Scientist: What surface does this antibody Fv cover on its target, a corrinoid adenosyltransferase from Bacilli?

Colleague: A charged helical face and neighbouring loops with exposed hydrophobic side chains. All structures and binding effects here are computed, with no experimental test.

Scientist: The target sequence is: MKVYTKGGDKGKTSLIGGKRVNKGNKRVEAYGTTDEINSQVGLSICEVKELRNSQELVAELTEVQNYLFDCGTDLANVSDEMPFMITSEHIKWLEDRIDGHTEKLPKIERFILPGGNKASCQLHIARTITRRAERAVASLIEEEEIPTDAFKFLNRLSDYFFVVARLANVLGEEEEHFYERSKIVFH

The starting design is: VH: EVQLVESGPALVKPTQTLTLTCSFSGFPDPSEVGGISWIRQPPGKALEWLALISVGEDSDYITYSSSLKTRLTISKDTSKSQVVLTMTNMDPVDTATYYCARDEFYEARQTLYFDLWGRGTLVTVSS VL: QPVLTQPPSASGTPGQRVTISCSGSSSNFDFLEISWYQQVPGTAPKLLIYGNYDRASGVPDRFSGSKSATSASLAISGLQSEDEADYYCAAFELGPNSYHVFGGGTKLTVL

The predicted pose of the binder on its target:
Amino acid sequence: MKVYTKGGDKGKTSLIGGKRVNKGNKRVEAYGTTDEINSQVGLSICEVKELRNSQELVAELTEVQNYLFDCGTDLANVSDEMPFMITSEHIKWLEDRIDGHTEKLPKIERFILPGGNKASCQLHIARTITRRAERAVASLIEEEEIPTDAFKFLNRLSDYFFVVARLANVLGEEEEHFYERSKIVFH
Amino acid sequence: EVQLVESGPALVKPTQTLTLTCSFSGFPDPSEVGGISWIRQPPGKALEWLALISVGEDSDYITYSSSLKTRLTISKDTSKSQVVLTMTNMDPVDTATYYCARDEFYEARQTLYFDLWGRGTLVTVSS
Amino acid sequence: QPVLTQPPSASGTPGQRVTISCSGSSSNFDFLEISWYQQVPGTAPKLLIYGNYDRASGVPDRFSGSKSATSASLAISGLQSEDEADYYCAAFELGPNSYHVFGGGTKLTVL
């Protein structure tokens, strides 16, 4: 049994829908980065589950992993004949979770640094990877038709990771880290 | 309804000090307005940011455009819901419309943008 | 200091899609959050887009933003005569001496 195939070794990859393109294609980068986000969320769950009262957040992040898989499938879909799996309802779901968590979080008075406990740090890494995936997809909008809701989902998802990274610190009774040179900016 | 209104002299002589006031109203809690910036626009020219001050009770976060910082002073009086800009040694090239704008905080992105603008006030510096 | 560069002008006919670019140095631009403002002649600027992609309240969905490592764009689909205005990109750079910067502006003419 072989662990790998040689189909991609010649600098070409296959996309869903049978289109073959050169290695380094922006679409390939976009859906590959969603896989990277998903892996990072998996690692984040390993840390989050060790926090008190974390079961609901673990279940939520697990659902995010399912949506990330679907998002990657939508981004790889070049056929236009298949319905997209990510819809405005998924974006609304993220927004509702962001709002619900934000109501329970302390107000931010200063610019913060990514930090705190390990769960928060891992969720901040997921956030930054999501921002990279978002930029890759955004560049495709100017060159070809892409699934708009998958893009909007990624845009909101980075905001979601910021919020749950803060929540992870609250659940672990860890203080926020502030950018000291900005001083107090807002209440 | 949330509003910002600029006030100050329409005409200033060269070398004089300009004093502009930004009055803000319609906020549920005036201490939560966030930040106020001043921006100017010479006739037919681009927007130029001048200064920012945070408006919270305990904060004195202030930053200035590097090119103009020696001429600018920004201050606040939260009890009057006002931000004041002074600009010294006015010159005819400083003729512009002066705007105040609210700096809104995008927490998840750790950045600022201008979500609310005053109508602007034209200041002419005579010869 | 970072500089945001915009073309001085752009044009289109009603119903067309028009794109206005905003570019900066590659070392810092990737991390900037770009906002876009519309200024109808004789009026104050109005927020269109913040955080690279998010539309301000009340802004039609025919306005959209995009962002790459070295460039941002404002797109206007279904161009209308009332879209004739000046358009500015802007960014905030956090640091020991934080600042805002505007692009030079783009005058959009609807033909």
């Amino acid at each position: 049994m072989k662990v790998y195939t040689k189909g991609g070794d010649k600098g070409k990859t296959s996309l869903i829908g049978g289109k073959r393109v050169n290695k380094g294609n922006k679409r390939v980068e976009a859906y590959g980065t969603t896989d990277e986000i998903n892996s990072q969320v998996g690692l984040s769950i390993c840390e989050v589950k060790e926090l008190r009262n974390s079961q609901e957040l673990v279940a939520e992040l697990t659902e995010v992993q399912n949506y990330l898989f679907d998002c990657g499938t939508d981004l790889a879909n070049v056929s236009d004949e298949m319905p997209f799996m990510i819809t405005s309802e998924h974006i609304k779901w993220l927004e509702d979770r962001i709002d619900g968590h934000t109501e329970k979080l302390p107000k931010i008075e200063r610019f913060i640094l990514p930090g705190g406990n390990k769960a928060s740090c891992q969720l901040h890494i997921a956030r930054t990877i999501t921002r990279r995936a978002e930029r890759a997809v955004a560049s495709l909008i100017e060159e070809e038709e892409i699934p708009t809701d998958a893009f909007k989902f990624l845009n909101r998802l980075s905001d979601y990771f910021f919020v749950v990274a803060r929540l992870a610190n609250v659940l672990g009774e860890e203080e926020e880290h502030f950018y000291e040179r900005s001083k107090i900016v807002f209440h | 309804e949330v509003q910002l209104v600029e006030s100050g002299p329409a005409l200033v002589k060269p070398t004089q000090t300009l004093t502009l006031t930004c009055s803000f109203s319609g906020f549920p809690d005036p201490s939560e307005v966030g930040g106020i910036s001043w921006i100017r626009q010479p006739p037919g020219k681009a927007l130029e940011w001048l200064a920012l001050i945070s408006v919270g009770e305990d904060s004195d976060y202030i930053t200035y455009s590097s090119s103009l910082k020696t001429r600018l002073t920004i201050s606040k009086d939260t009890s009057k819901s006002q931000v004041v800009l002074t600009m010294t040694n006015m010159d005819p090239v400083d003729t512009a419309t002066y705007y105040c704008a609210r700096d809104e905080f995008y927490e998840a992105r750790q950045t600022l943008y201008f979500d609310l603008w005053g109508r602007g006030t034209l200041v002419t510096v005579s010869s | 200091q970072p500089v945001l560069t915009q073309p001085p002008s752009a044009s289109g006919t009603p119903g067309q899609r028009v794109t206005i670019s905003c570019s900066g140095s590659s070392s810092n631009f990737d991390f900037l959050e770009i906002s876009w403002y519309q200024q109808v002649p004789g009026t104050a600027p109005k927020l269109l887009i913040y955080g690279n992609y998010d539309r301000a309240s009340g802004v039609p969905d025919r306005f959209s933003g995009s962002k790459s490592a070295t460039s941002a764009s404002l797109a206007i689909s279904g161009l209308q005569s009332e879209d004739e205005a000046d358009y500015y990109c802007a960014a905030f750079e956090l640091g020991p001496n934080s600042y805002h910067v505007f692009g030079g502006g783009t005058k959009l003419t609807v033909l």

Colleague: Numbering runs sequentially along each chain. Binder residues carry HC or LC, for heavy or light chain; unprefixed residues are the target's.

Scientist: The first step changes HC G to R at position 34 and F to L at 105. What happens?

Colleague: The pair is predicted to improve binding and becomes the best design so far. HC R34, in CDR-H1, rests against F186, which glycine only grazed, although its charge lies near K107. In CDR-H3, HC L105 keeps F111 and F186 but gives up I108. Either substitution could be responsible.

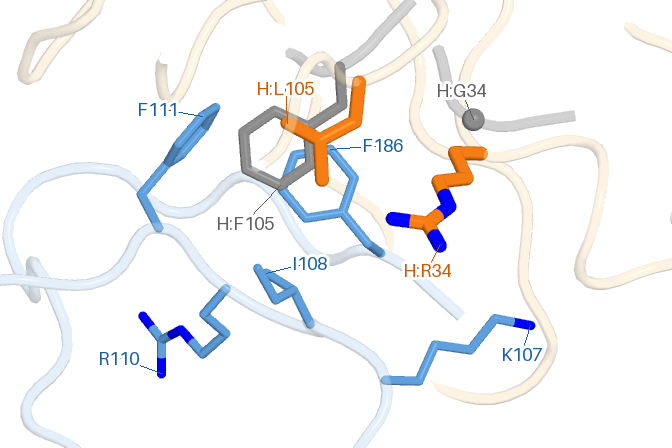
HC G to R at 34 and F to L at 105 near F111 and F186, with old side chains gray, new ones orange and target residues blue. Each close-up shows one of several predicted models, with close polar atoms joined by dashes; a bond that most other predictions lack is treated as absent in the text.

Scientist: Building on that, what about HC S to K at position 31, L to F at 105 and E to L at 107, with LC G to Y at 95?

Colleague: This version is predicted to bind more weakly, so it is dropped. HC L107 reaches F162 and R166, but the binder shifts, and HC positions 105 and 112 both lose F186. Leaving that aromatic ring may outweigh the gains.

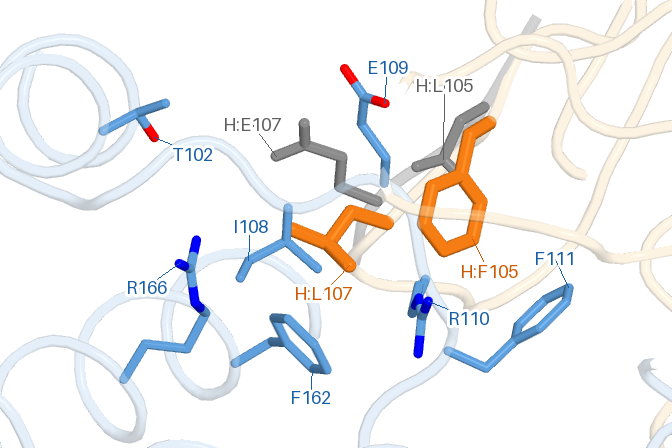
HC L to F at 105 and E to L at 107, with I108, F111, F162 and R166.

Scientist: And LC D to S at position 30, Y to H at 53, D to M at 54 and F to S at 92?

Colleague: They are predicted to impair binding severely and are discarded. Salt bridges to R135 and R156 vanish, LC S92 cannot reach F111 and I184 as phenylalanine did, and the pose moves. Charge pairing and hydrophobic cover disappear together.

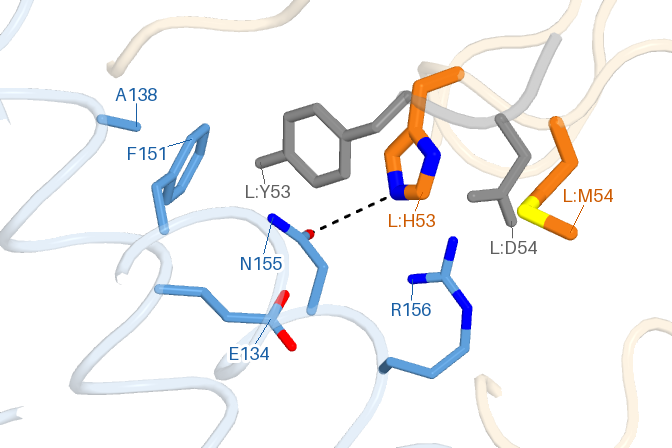
LC Y to H at 53 and D to M at 54, beside E134, F151, N155 and R156.

Scientist: Suppose HC takes S to D at position 31, E to I at 107 and R to N at 109, and LC takes G to I at 95.

Colleague: That design is predicted to bind far more weakly and is set aside. It has no reliable modelled placement, so the new contacts are unknown. Losing HC R109's salt bridge to D159 is one possible cause.

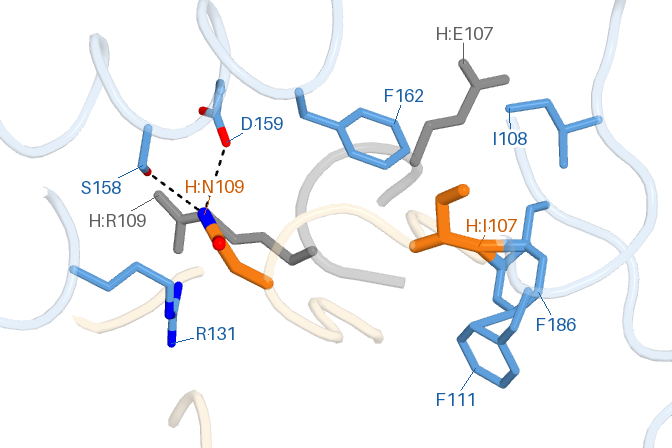
HC R to N at 109 and E to I at 107, with I108, R131 and D159.

Scientist: What about HC R to G at position 109 with LC Y to S at 53?

Colleague: This is also predicted to impair binding greatly, and neither stays. Glycine gives up arginine's bonds to N155 and D159. LC S53 hydrogen-bonds to N155 but loses tyrosine's contacts with E134 and F151. Both small residues probably leave the helical face poorly covered.

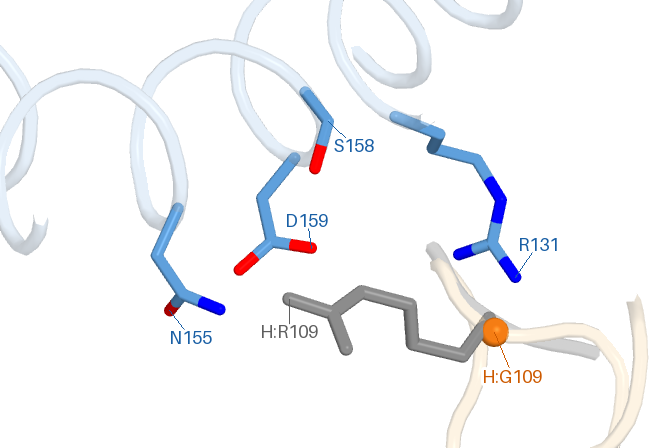
HC R to G at 109, near R131, N155 and D159.

Scientist: Next come HC S to A at position 31 and Y to F at 61, with LC D to Y at 54 and L to K at 94.

Colleague: The set is predicted to bind more weakly and is left behind. LC Y54 lies against R156 but cannot pair with its charge as aspartate did. LC K94 loses Y179 and S182, while HC F61 only brushes the loop that tyrosine rested on.

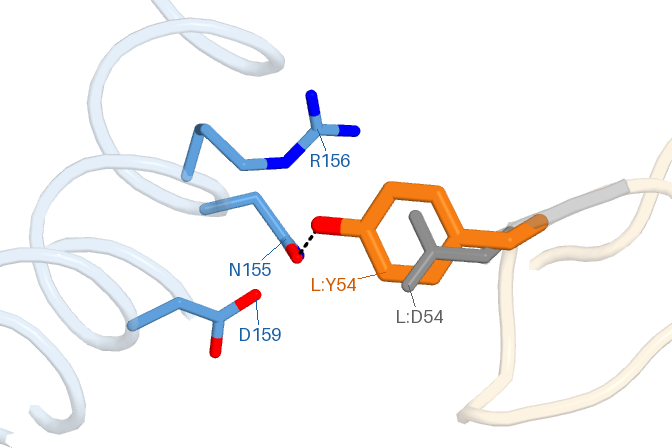
LC D to Y at 54, beside N155, R156 and D159.

Scientist: How do HC E to S at position 107 and LC G to D at 95 fare?

Colleague: They are predicted to impair binding sharply and are rejected. HC S107 retains I108 and adds F162, while LC D95 makes no lasting contact. A few contacts fade elsewhere, including HC Q110 with F162, but these hardly explain so large a decline.

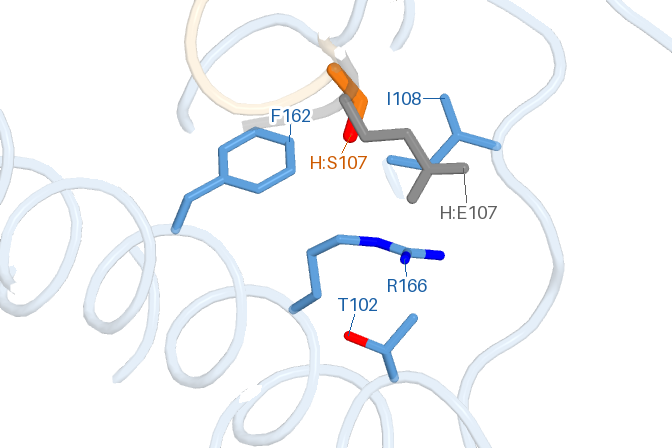
HC E to S at 107, with I108 and F162.

Scientist: Now take HC D to E at position 60 and A to Y at 108, plus LC F to D at 31 and Y to M at 53.

Colleague: The result is predicted to bind more tightly and is the new best design so far. Alanine touched only D159 and F162; HC Y108 adds I98, T102 and V163, and hydrogen-bonds to T102. A ring with a polar tip plausibly suits this largely hydrophobic patch. LC M53 trades E134 for K152, while the other two make no steady contact. None is assessed alone.

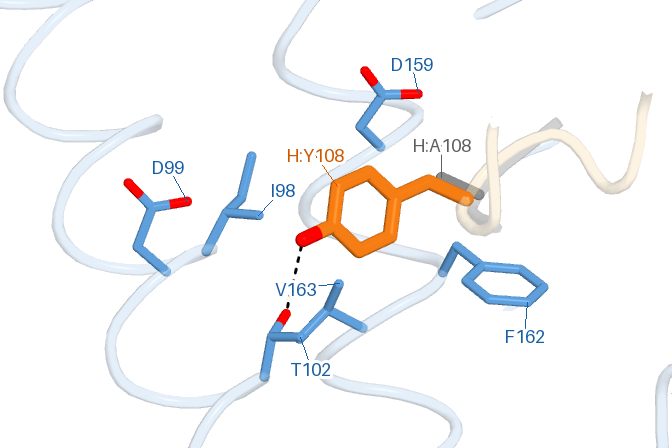
HC A to Y at 108, among I98, T102, F162 and V163.

Scientist: From there, what about HC G to V at position 35, with LC E to D at 33, D to E at 54 and S to N at 98?

Colleague: These are predicted to improve binding, and all carry forward. HC V35 adds nonpolar contact with F186. LC N98 hydrogen-bonds to S182 and packs against I184, both barely reached by serine. The exchanged acids keep their salt bridges to R131 and R156, and HC R109 gains E134 and S158. The benefit may be shared.

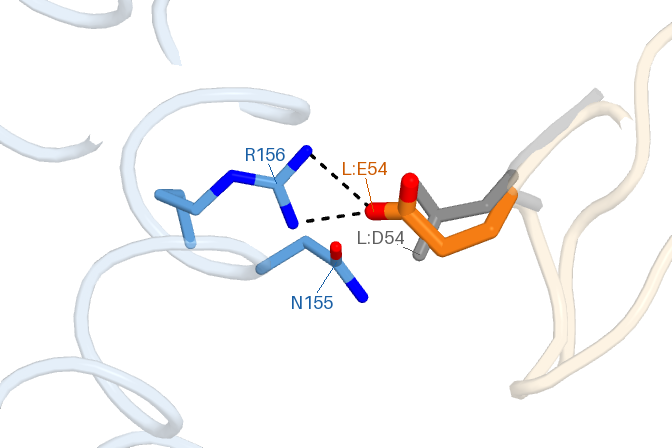
LC D to E at 54, beside N155 and R156.

Scientist: Consider HC E to P at position 107 and Y to L at 108, with LC N to Y at 52 and L to Y at 94.

Colleague: That combination is predicted to bind more weakly and goes no further. HC L108 loses I98 and the T102 hydrogen bond, perhaps because leucine is shorter and lacks a hydroxyl. LC Y52's new bonds to E134 and N155 apparently do not compensate.

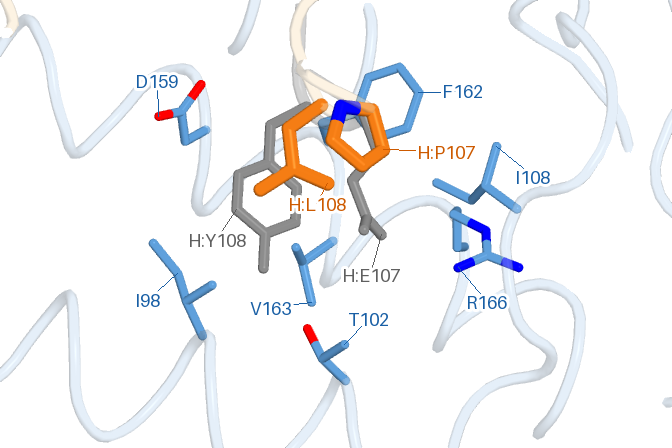
HC Y to L at 108 and E to P at 107, with I98, T102 and I108.

Scientist: And on HC alone, R to K at position 34, S to Q at 59, Y to R at 106 and L to N at 112?

Colleague: They are predicted to impair binding drastically and are abandoned. No dependable pose emerges. HC Y106 had bonded to D159 and HC L112 had covered F186, so disturbing both could be costly.

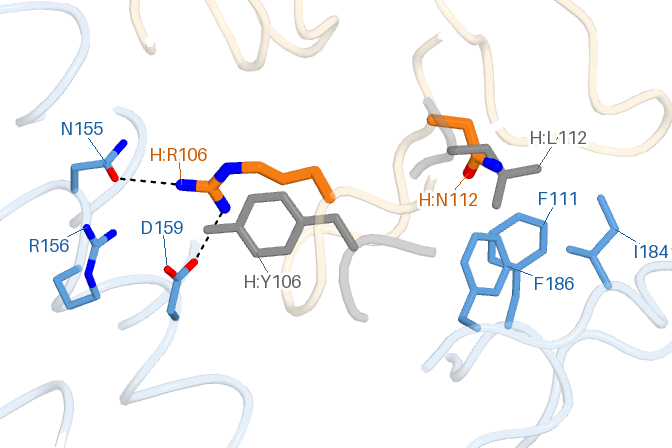
HC Y to R at 106 and L to N at 112, with D159 and F186.

Scientist: What follows from HC S to N at position 59, with LC D to G at 31, D to E at 33 and E to D at 54?

Colleague: Predicted binding is about unchanged, so the best design so far stands. LC G31 loses the bonds aspartate had developed with R131 and R135, while HC N59 settles against V185 and H187. Both exchanged acids keep their salt bridges, suggesting charge matters more there than length.

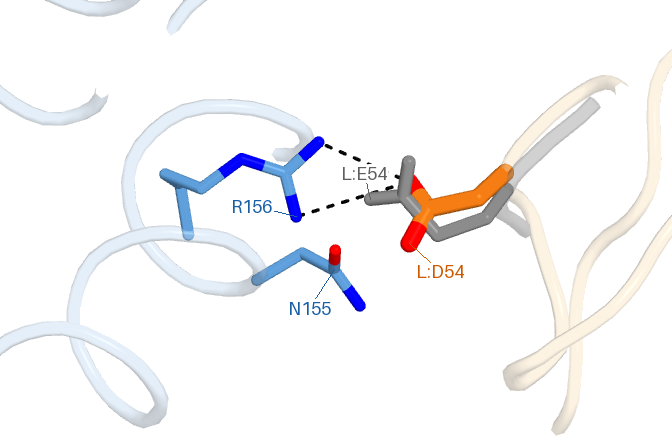
LC E to D at 54, next to N155 and R156.

Scientist: How about HC R to V at position 34 and LC L to W at 32?

Colleague: The pair is predicted to bind about as well and is not adopted. HC V34 preserves contact with F186 and H187 and adds V185, so arginine's charge seems dispensable. LC W32, like leucine, only skims R131.

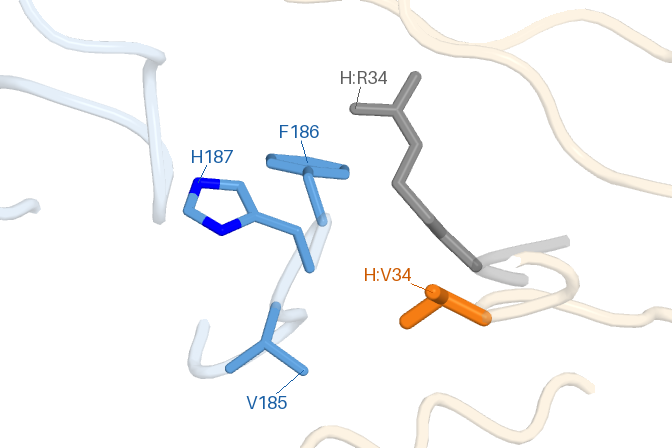
HC R to V at 34, with V185, F186 and H187.

Scientist: Take HC D to Q at position 58, Y to R at 106, E to R at 107 and R to Q at 109.

Colleague: This variant is predicted to bind much more weakly and is discarded. HC R106 pairs with D159 but sits near R131 and R156, which probably repel it. HC Q109 still makes hydrogen bonds but forfeits the salt bridges to E134 and D159, and HC R107 slips off I108.

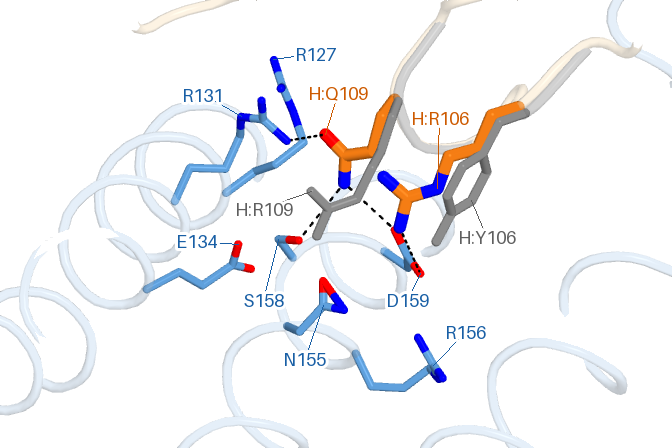
HC R to Q at 109 and Y to R at 106, among R131, E134, R156 and D159.

Scientist: What about HC Y to S at position 108 and L to V at 112, with LC D to E at 30 and M to Y at 53?

Colleague: Together they are predicted to impair binding, and none is kept. HC S108 hydrogen-bonds to D159 but leaves I98, T102 and V163, again suggesting that tyrosine's reach matters. HC V112 retains F186, LC Y53 loses K152, and LC E30 pairs with R135 as LC D31 lets go.

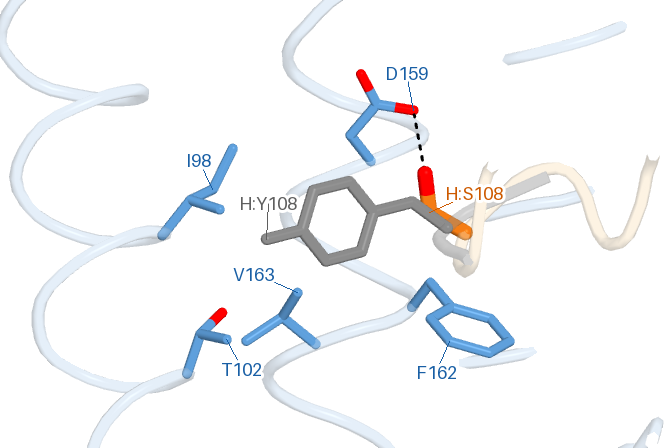
HC Y to S at 108, with I98, T102, D159 and V163.

Scientist: And HC V to I at position 35 with D to E at 58?

Colleague: Predicted binding stays much the same, and the pair is not retained. HC I35 keeps F186 and adds I184 without evident benefit. HC E58 loses a marginal touch on H187.

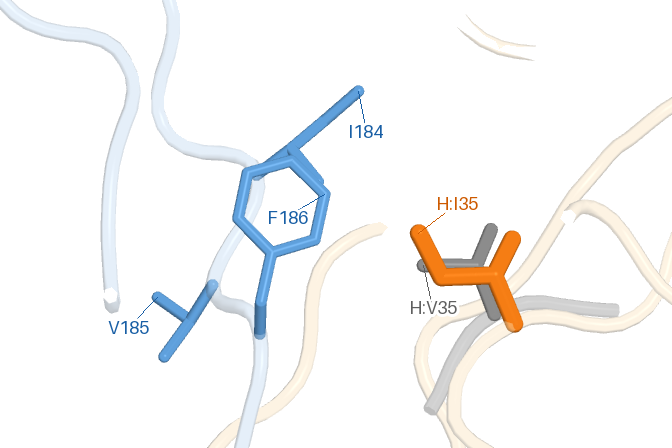
HC V to I at 35, beside I184 and F186.

Scientist: Which design is best overall?

Colleague: The one from step nine, which also carries the substitutions of steps one and eight. It is predicted to bind far more tightly than the start, with a confidently modelled interface.

Its sequence is: VH: EVQLVESGPALVKPTQTLTLTCSFSGFPDPSEVRVISWIRQPPGKALEWLALISVGEDSEYITYSSSLKTRLTISKDTSKSQVVLTMTNMDPVDTATYYCARDELYEYRQTLYFDLWGRGTLVTVSS VL: QPVLTQPPSASGTPGQRVTISCSGSSSNFDDLDISWYQQVPGTAPKLLIYGNMERASGVPDRFSGSKSATSASLAISGLQSEDEADYYCAAFELGPNNYHVFGGGTKLTVL

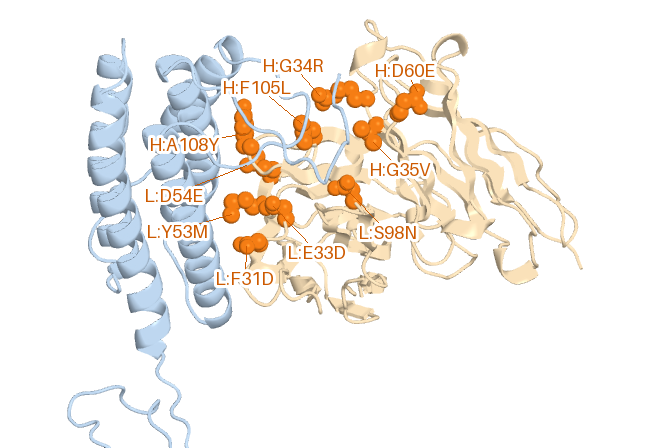
The final complex, with the target pale blue, the binder pale orange and side chains differing from the start as orange spheres.

Scientist: So what does this target want from a binder?

Colleague: Substitutions came in groups, so individual roles are inferred. The predictions favor tyrosine at HC 108, spanning I98 to V163, and arginine at HC 109, pairing with E134 and D159. HC Y106 also holds D159, and HC Q110 bonds to the backbone of I112. Around F111, I184 and F186, they favor nonpolar packing from HC 35, 105 and 112 and LC 92 and 94. Facing R131, R135 and R156, they favor acids at LC 30 or 31, 33 and 54.

They disfavor shrinking HC 108, replacing HC R109, stripping several LC acids, or putting arginine at HC 106. Every design that changed HC E107 also had weaker predicted binding, though its contacts do not show why.